# Side-chain edits to a minibinder against 5-formyltetrahydrofolate cyclo-ligase

Target, a bacterial 5-formyltetrahydrofolate cyclo-ligase: MNKEEIRRNILKKRLSLLKEDIKNKSQQVFLNLADTVEYRNSRNIMFYAATRSEVQTEEMIKTSMRMGKNIFIPIILSDCINLAASKIFDFDTELEKGKKGILEPKKEYYRLFPPENIDLIIIPGVAFDLSGNRIGRGFGYYDNFLRKIHTSTKIIALAFEMQIVKKIPNDKNDIPVHKIITEKRIINSIEYIVSSI

Starting design, a helical minibinder of 85 residues: GKAELKAEIIRQRQRLVPLLDELQEAGPGSGADAAIDAIVDEVDELDTFDEDKATEDEMRDEIDAVKALQAKVQALTDRIRRDAQ

The predicted pose of the binder on its target:
Amino acid sequence: MNKEEIRRNILKKRLSLLKEDIKNKSQQVFLNLADTVEYRNSRNIMFYAATRSEVQTEEMIKTSMRMGKNIFIPIILSDCINLAASKIFDFDTELEKGKKGILEPKKEYYRLFPPENIDLIIIPGVAFDLSGNRIGRGFGYYDNFLRKIHTSTKIIALAFEMQIVKKIPNDKNDIPVHKIITEKRIINSIEYIVSSI
Amino acid sequence: GKAELKAEIIRQRQRLVPLLDELQEAGPGSGADAAIDAIVDEVDELDTFDEDKATEDEMRDEIDAVKALQAKVQALTDRIRRDAQ
């Protein structure tokens, strides 16, 4: 199955998701994320601002701030290709809908942060496989951004279990995620990459 | 009320599923890849609407937008099938 077929299939399933299911599953995803050493040890965390049928991040962000973590949200730069990371202090007052309809920091609250200093990136996607390959929303924003981070930065995807597919075609230039957290499990993609010697 | 409008939004989104199935069946080898991709992007963009924070008028506009997208999907499928005959 090619990437476009996978993307279409998952997007159709997302059309049928009920808001209560999204809410309940997103809460379980956060409980599973909170159990990871990557989340517990990280201080500088970039979260995405979720759309309706993505794993919801608002409560994760607010809870992480209360725990003293520094939280960053992506800004789509003027070239409409690249992302920057911007520190936020208040989810409810510092964000607005951008041109793509996704919440971004308001310009008066831009606090640009070097991508190489981020400890943990929480990334969305349309589909993932057990090897950490990802299909995004088709704009390549995260693909470009992930090439700029430090090699020690951890990449964790949040997904509903129905977004996990058997195999995603990959390019040698694609950067796989390190873990995928669903409402049902923690998938450690590093174990699939690190083969026995 | 709002509850009825939210239920209608859900029903209209769900009606896209069989229409997208038909487009997926008709699309391979059609030469319409760019048009199909544009429709898939419009479907994905529906995810930016938050019915819990919307006014009733915004919900009615969203219902109309989803119905318009259903018609676009059907028209593209019909055109692809006609061109294949």

The site centers on a target helix where L11 and L15 lie among the basic residues R7, R8, K12, R14 and K19. Nearby target loops contribute T51, R52, S53, K100 and R137. The binder meets this surface mainly with helices 1 and 2 and the loop that follows them.

Every structure and binding outcome described here is computed, not measured. Each step edits the best design so far, and an edit carries forward only where stated.

## Step 1: D47Y

Binder D47, in helix 2, forms salt bridges with target R14 and R52 and hydrogen bonds along the target's T51 to S53 loop. With tyrosine, predicted binding is much weaker. The binder can no longer be placed reliably, perhaps because the ring is too large for this close polar fit.

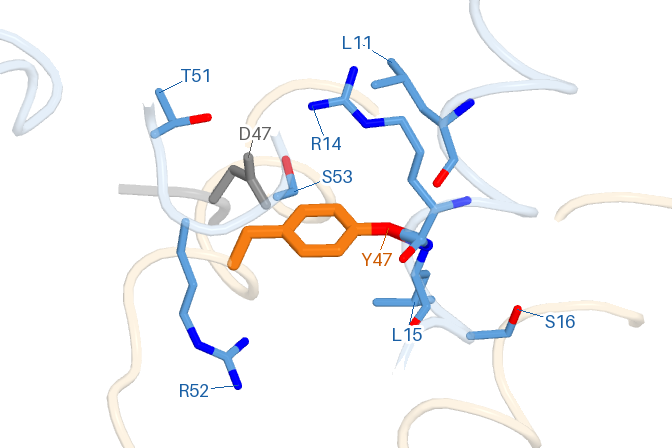
D47Y near target R14, T51, R52 and S53, with the old side chain gray, the new one orange and target residues blue. Here and below, any dashes link polar atoms that lie close in one sampled model; the description keeps to bonds found in a majority of the models.

## Step 2: R13V

In helix 1, binder R13 lies against target R52 despite their shared charge. Valine is strongly disfavored by the calculation. It touches target L15 instead, and binder D47 loses its hydrogen bond to the backbone of target R52. Arginine's reach may be worth more than the repulsion costs.

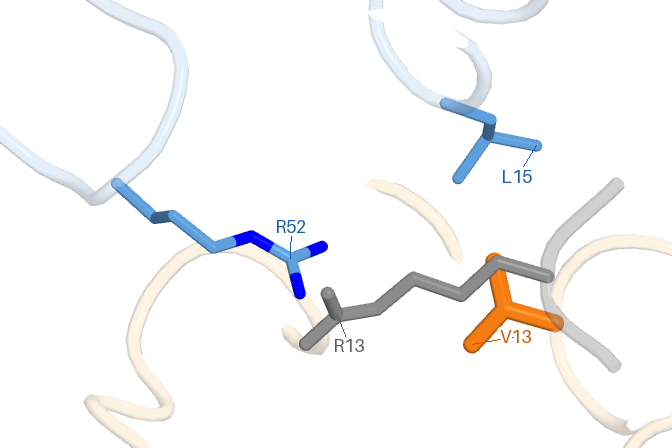
R13V with target L15 and R52.

## Step 3: L16G

Binder L16, in helix 1, only grazes target L15. Glycine is predicted to weaken binding greatly. It makes no lasting contact, binder V17 leaves target L15, and binder Q14 gains contact with target S16. Glycine probably loosens the helix and shifts its neighbors.

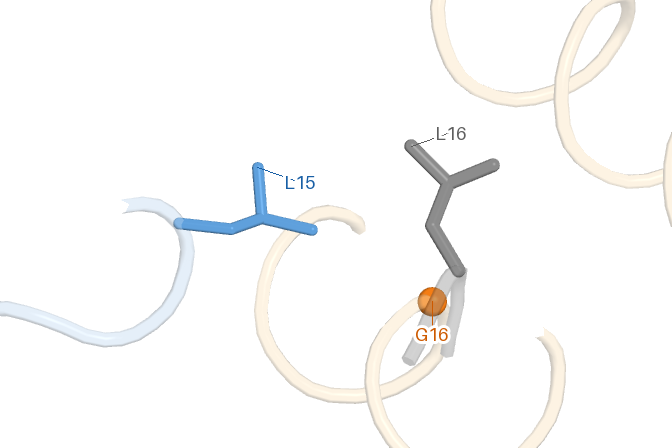
L16G beside target L15.

## Step 4: D37Q

Binder D37, in helix 2, sits near another negative charge, target E4. Predicted binding is about the same with glutamine, which brushes target E4 and R7. Removing the charge is apparently not enough by itself.

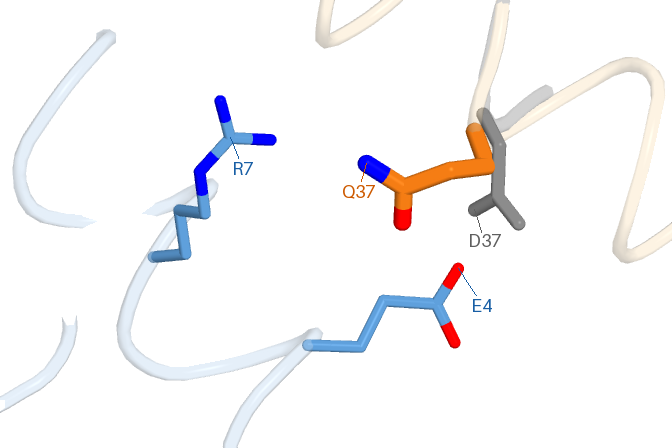
D37Q with target E4 and R7.

## Step 5: Q14K

From helix 1, binder Q14 lightly touches target L15 and S16. The calculation is essentially indifferent to lysine. It rests against target S16, and binder D44 gains a salt bridge with target R14, but these contacts bring no evident benefit.

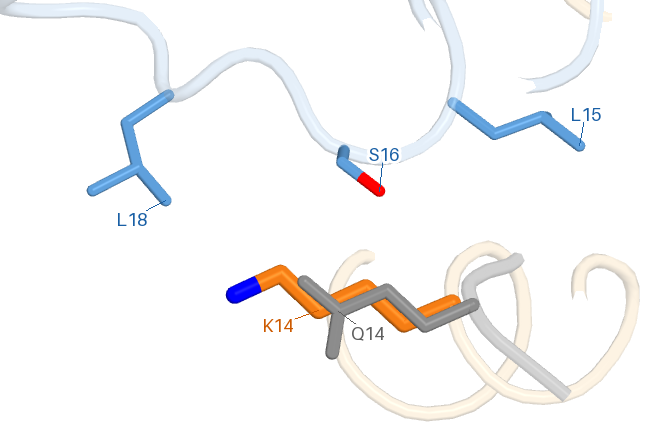
Q14K near target L15, S16 and L18.

## Step 6: D37N

Asparagine replaces binder D37, the acid next to target E4. Predicted binding is stronger, and the edit carries forward. Binder N37 settles against target E4 without the repulsion. Since glutamine also removes the charge, asparagine's shorter length probably matters too.

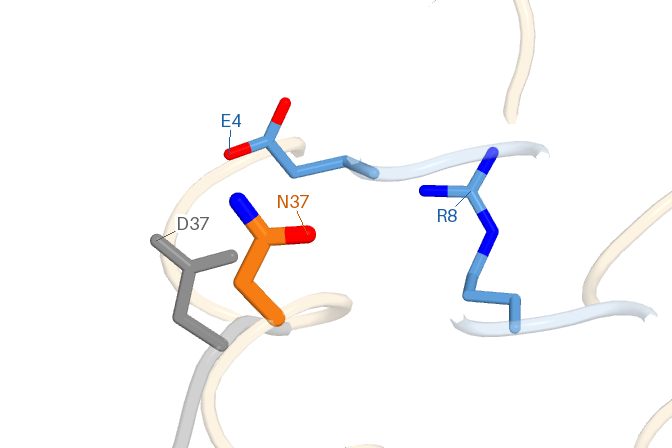
D37N with target E4 and R8.

## Step 7: D47N

Binder D47, which pairs with target R14 and R52 and bonds to the target's T51 to S53 loop, becomes asparagine. The edit is predicted to strengthen binding and joins D37N in the best design so far.

The salt bridges disappear, but N47 hydrogen bonds to the backbone of target L11 and L15, while its own backbone bonds to target S53. Binder V43 gains contact with target L11, and binder L46 with target L15 and R52. Unlike aspartate, asparagine can donate hydrogen bonds to backbone carbonyls, which may explain its advantage amid so much positive charge.

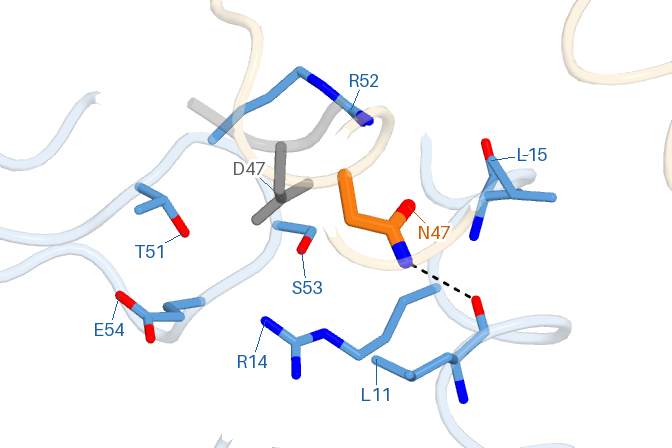
D47N among target L11, R14, L15, R52 and S53.

## Step 8: L46Y

Binder L46, in helix 2, touches target L15 and bonds through its backbone to target R52. Predicted binding is far weaker with tyrosine. The backbone bond survives, but the L15 contact is lost, as is the salt bridge from binder D44 to target R7. The ring likely fits poorly in leucine's place.

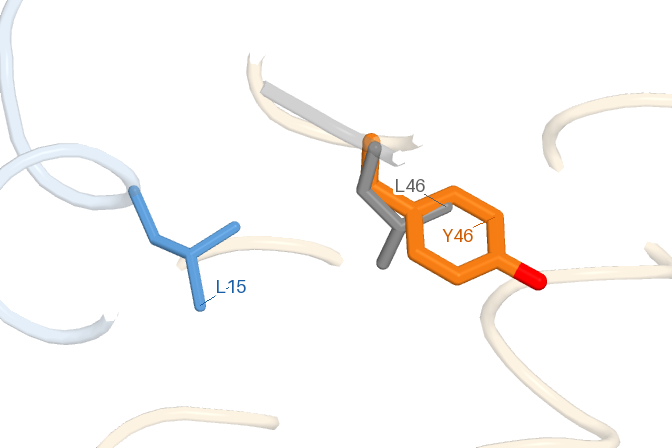
L46Y beside target L15.

## Step 9: R13Q

Binder R13, now against target L15 and R52, becomes glutamine. The calculation strongly disfavors the edit. No dependable bound arrangement emerges, so contacts cannot explain the result, though a shorter, neutral polar group seems an inadequate substitute.

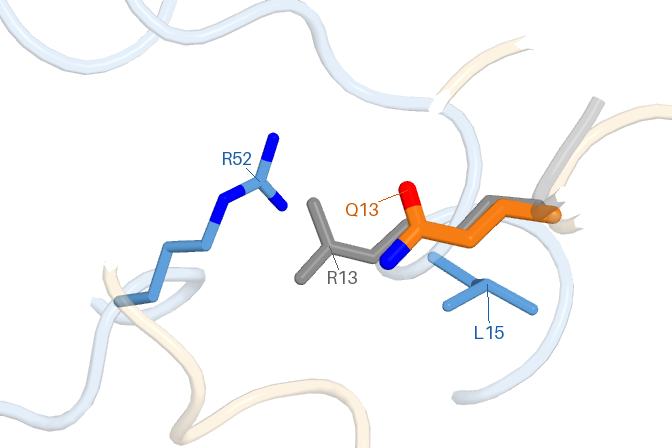
R13Q with target L15 and R52.

## Step 10: F49V

Binder F49, in the loop after helix 2, hydrogen bonds to target R52 through its backbone. Valine is predicted to weaken binding sharply. It only skims R52, and binder V43 and L46 lose contact with target L11 and L15, respectively. The phenyl ring may support the binder's local shape.

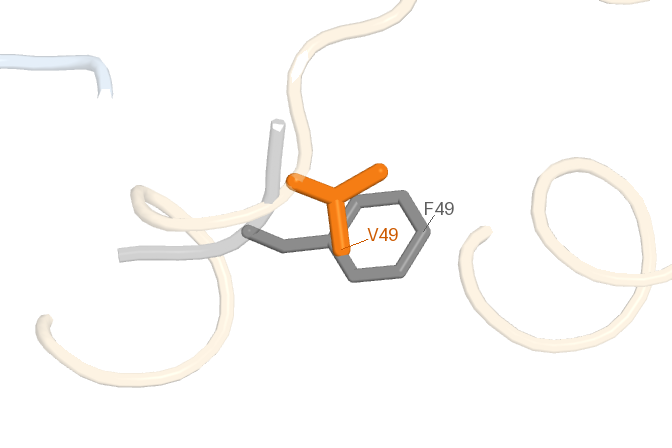
F49V, with no target residue close enough to draw.

## Step 11: T48Y

At the end of helix 2, binder T48 rests on target T51. Tyrosine makes predicted binding much weaker. It adds contacts with target K100, I102 and R137, but binder V43 and N47 lose their hold on target L11. Accommodating the ring may pull helix 2 out of a better position.

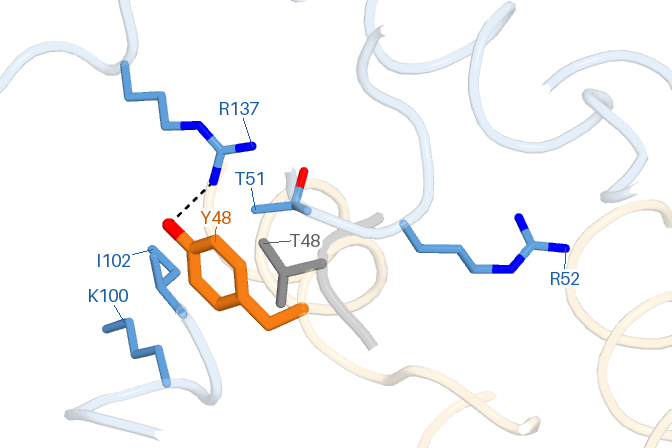
T48Y among target T51, K100, I102 and R137.

## Step 12: D52E

Binder loop residue D52 forms a salt bridge with target K19. Glutamate leaves predicted binding about level. It still touches K19 but loses the bridge, suggesting that this pairing is dispensable.

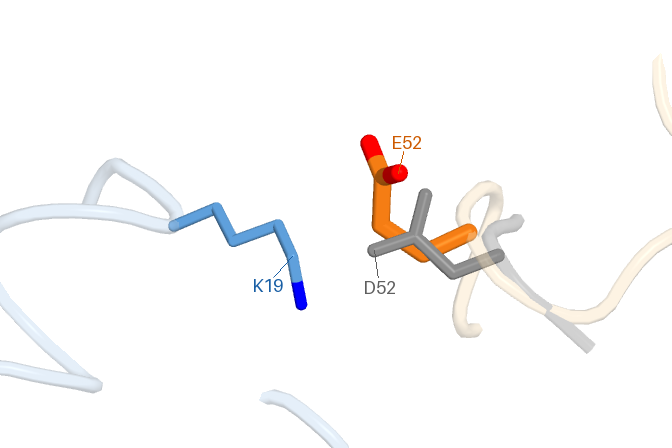
D52E beside target K19.

## Step 13: V40Y

Binder V40, in helix 2, contacts target R8. Tyrosine is favored by the calculation, making D37N+D47N+V40Y the best design so far.

Y40 spans target R8 and L11, and binder N37 gains a hydrogen bond to target R8. Broader coverage of the target helix seems to outweigh what is lost: binder D44's bridge to target R7, and binder L46's contacts with target L15 and R52.

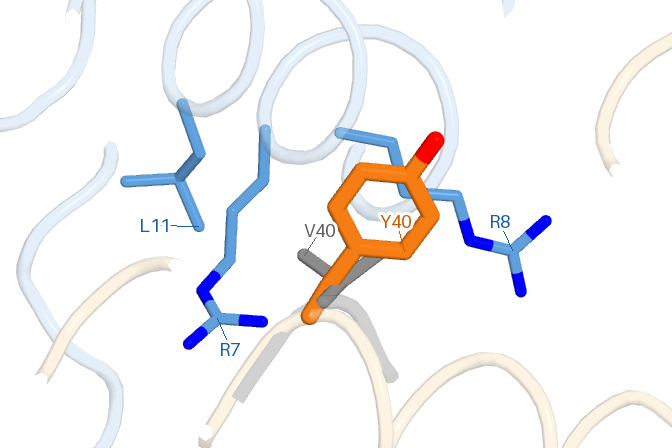
V40Y with target R7, R8 and L11.

## Step 14: E58R

From helix 3, binder E58 forms a salt bridge with target K97. Reversing its charge hardly alters predicted binding. The arginine has no persistent target contact, so this peripheral bridge probably contributes little.

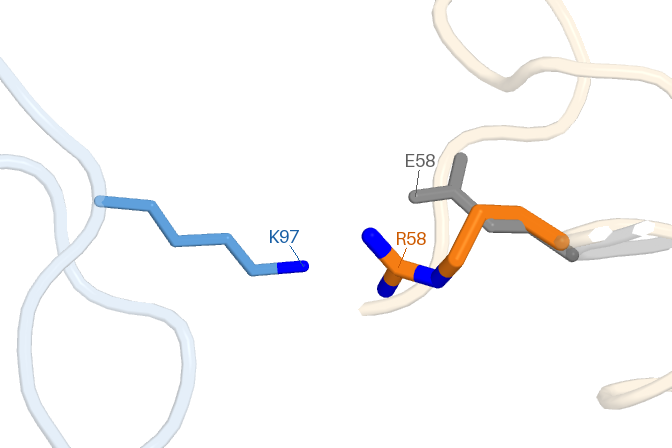
E58R near target K97.

## Step 15: R13E

Binder R13, alongside positively charged target R52, becomes glutamate. Predicted binding is far weaker. The acid forms no bridge with R52 and merely grazes target L15, while binder L16 and V17 lose contact with target L15 and K12, respectively. As with valine and glutamine, the loss of arginine's long side chain may be what counts.

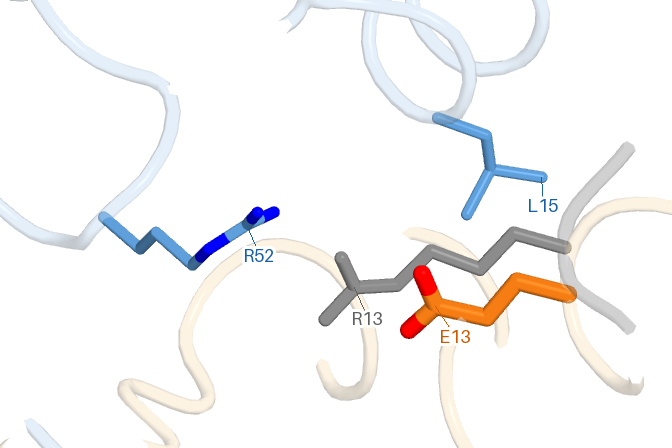
R13E with target L15 and R52.

## Step 16: Q14R

In the best design so far, binder Q14 has no consistent target contact. Predicted binding is essentially unchanged with arginine. It just reaches target L18, which is consistent with a position at the rim of the interface.

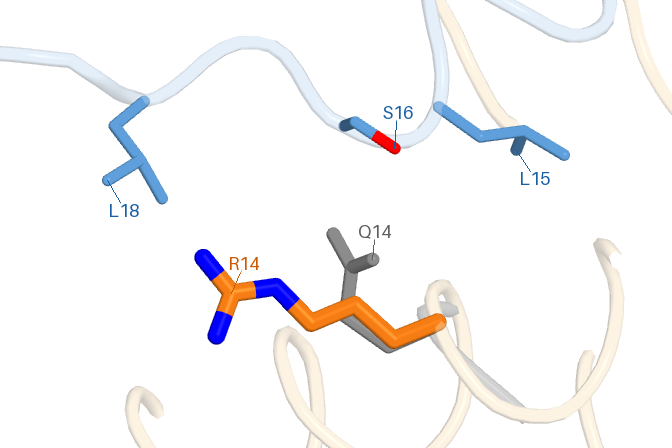
Q14R near target L15, S16 and L18.

## Step 17: L20F

Binder L20, in helix 1, lies against target K12. Phenylalanine is predicted to weaken binding greatly. It reaches target K12 and L15, but binder V17 loses both, and binder N47 loses its bond to the backbone of target L15. The ring appears to crowd out its neighbors.

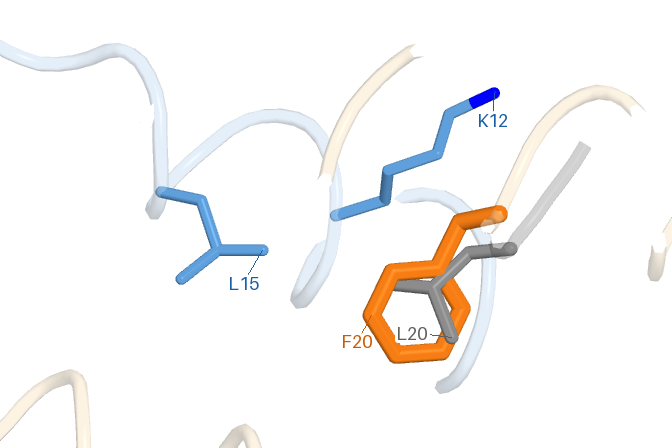
L20F with target K12 and L15.

## D37N+V40Y+D47N

The best design overall is: GKAELKAEIIRQRQRLVPLLDELQEAGPGSGADAAINAIYDEVDELNTFDEDKATEDEMRDEIDAVKALQAKVQALTDRIRRDAQ

Its predicted binding is much stronger than that of the starting design, and its interface is modelled with confidence.

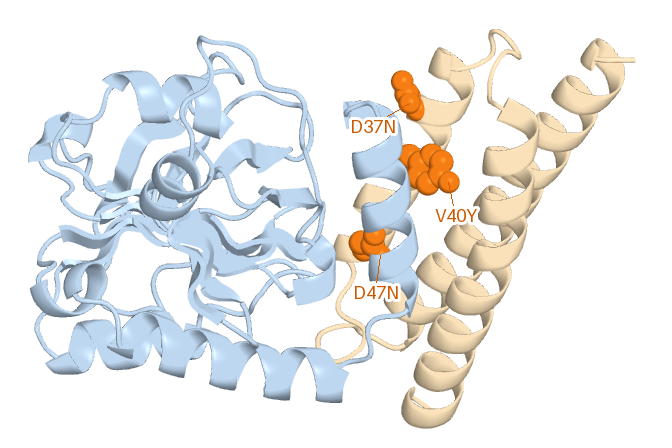
The final complex, with the target pale blue, the binder pale orange and the side chains from D37N+V40Y+D47N as orange spheres.

## What this target wants from a binder

The predictions favor a binder that covers target L11 and L15 and the neighboring R8 and K12 side chains. On binder helix 2, they favor asparagine at 47 to bond with the target backbone, tyrosine at 40 to span target R8 and L11, and a short, neutral amide at 37. On helix 1, they favor keeping arginine at 13 and leucine at 16 and 20. Binder L46, T48 and F49 are also preferred to the one alternative tried at each.

Binder acids, including D21, D33, D41 and D44, pair with the target's basic residues in the final model, though those positions are untested. Charge alone is a poor guide: the calculation prefers N47 to an acid, prefers R13 even beside a target arginine, and responds little to the edits at binder positions 14, 52 and 58.

The predictions argue against glycine at binder position 16, a small side chain at 49, and the aromatic replacements tried at 20, 46, 47 and 48. A ring that adds contacts can still weaken predicted binding, so it is worth checking what its neighbors lose around target L11 and L15.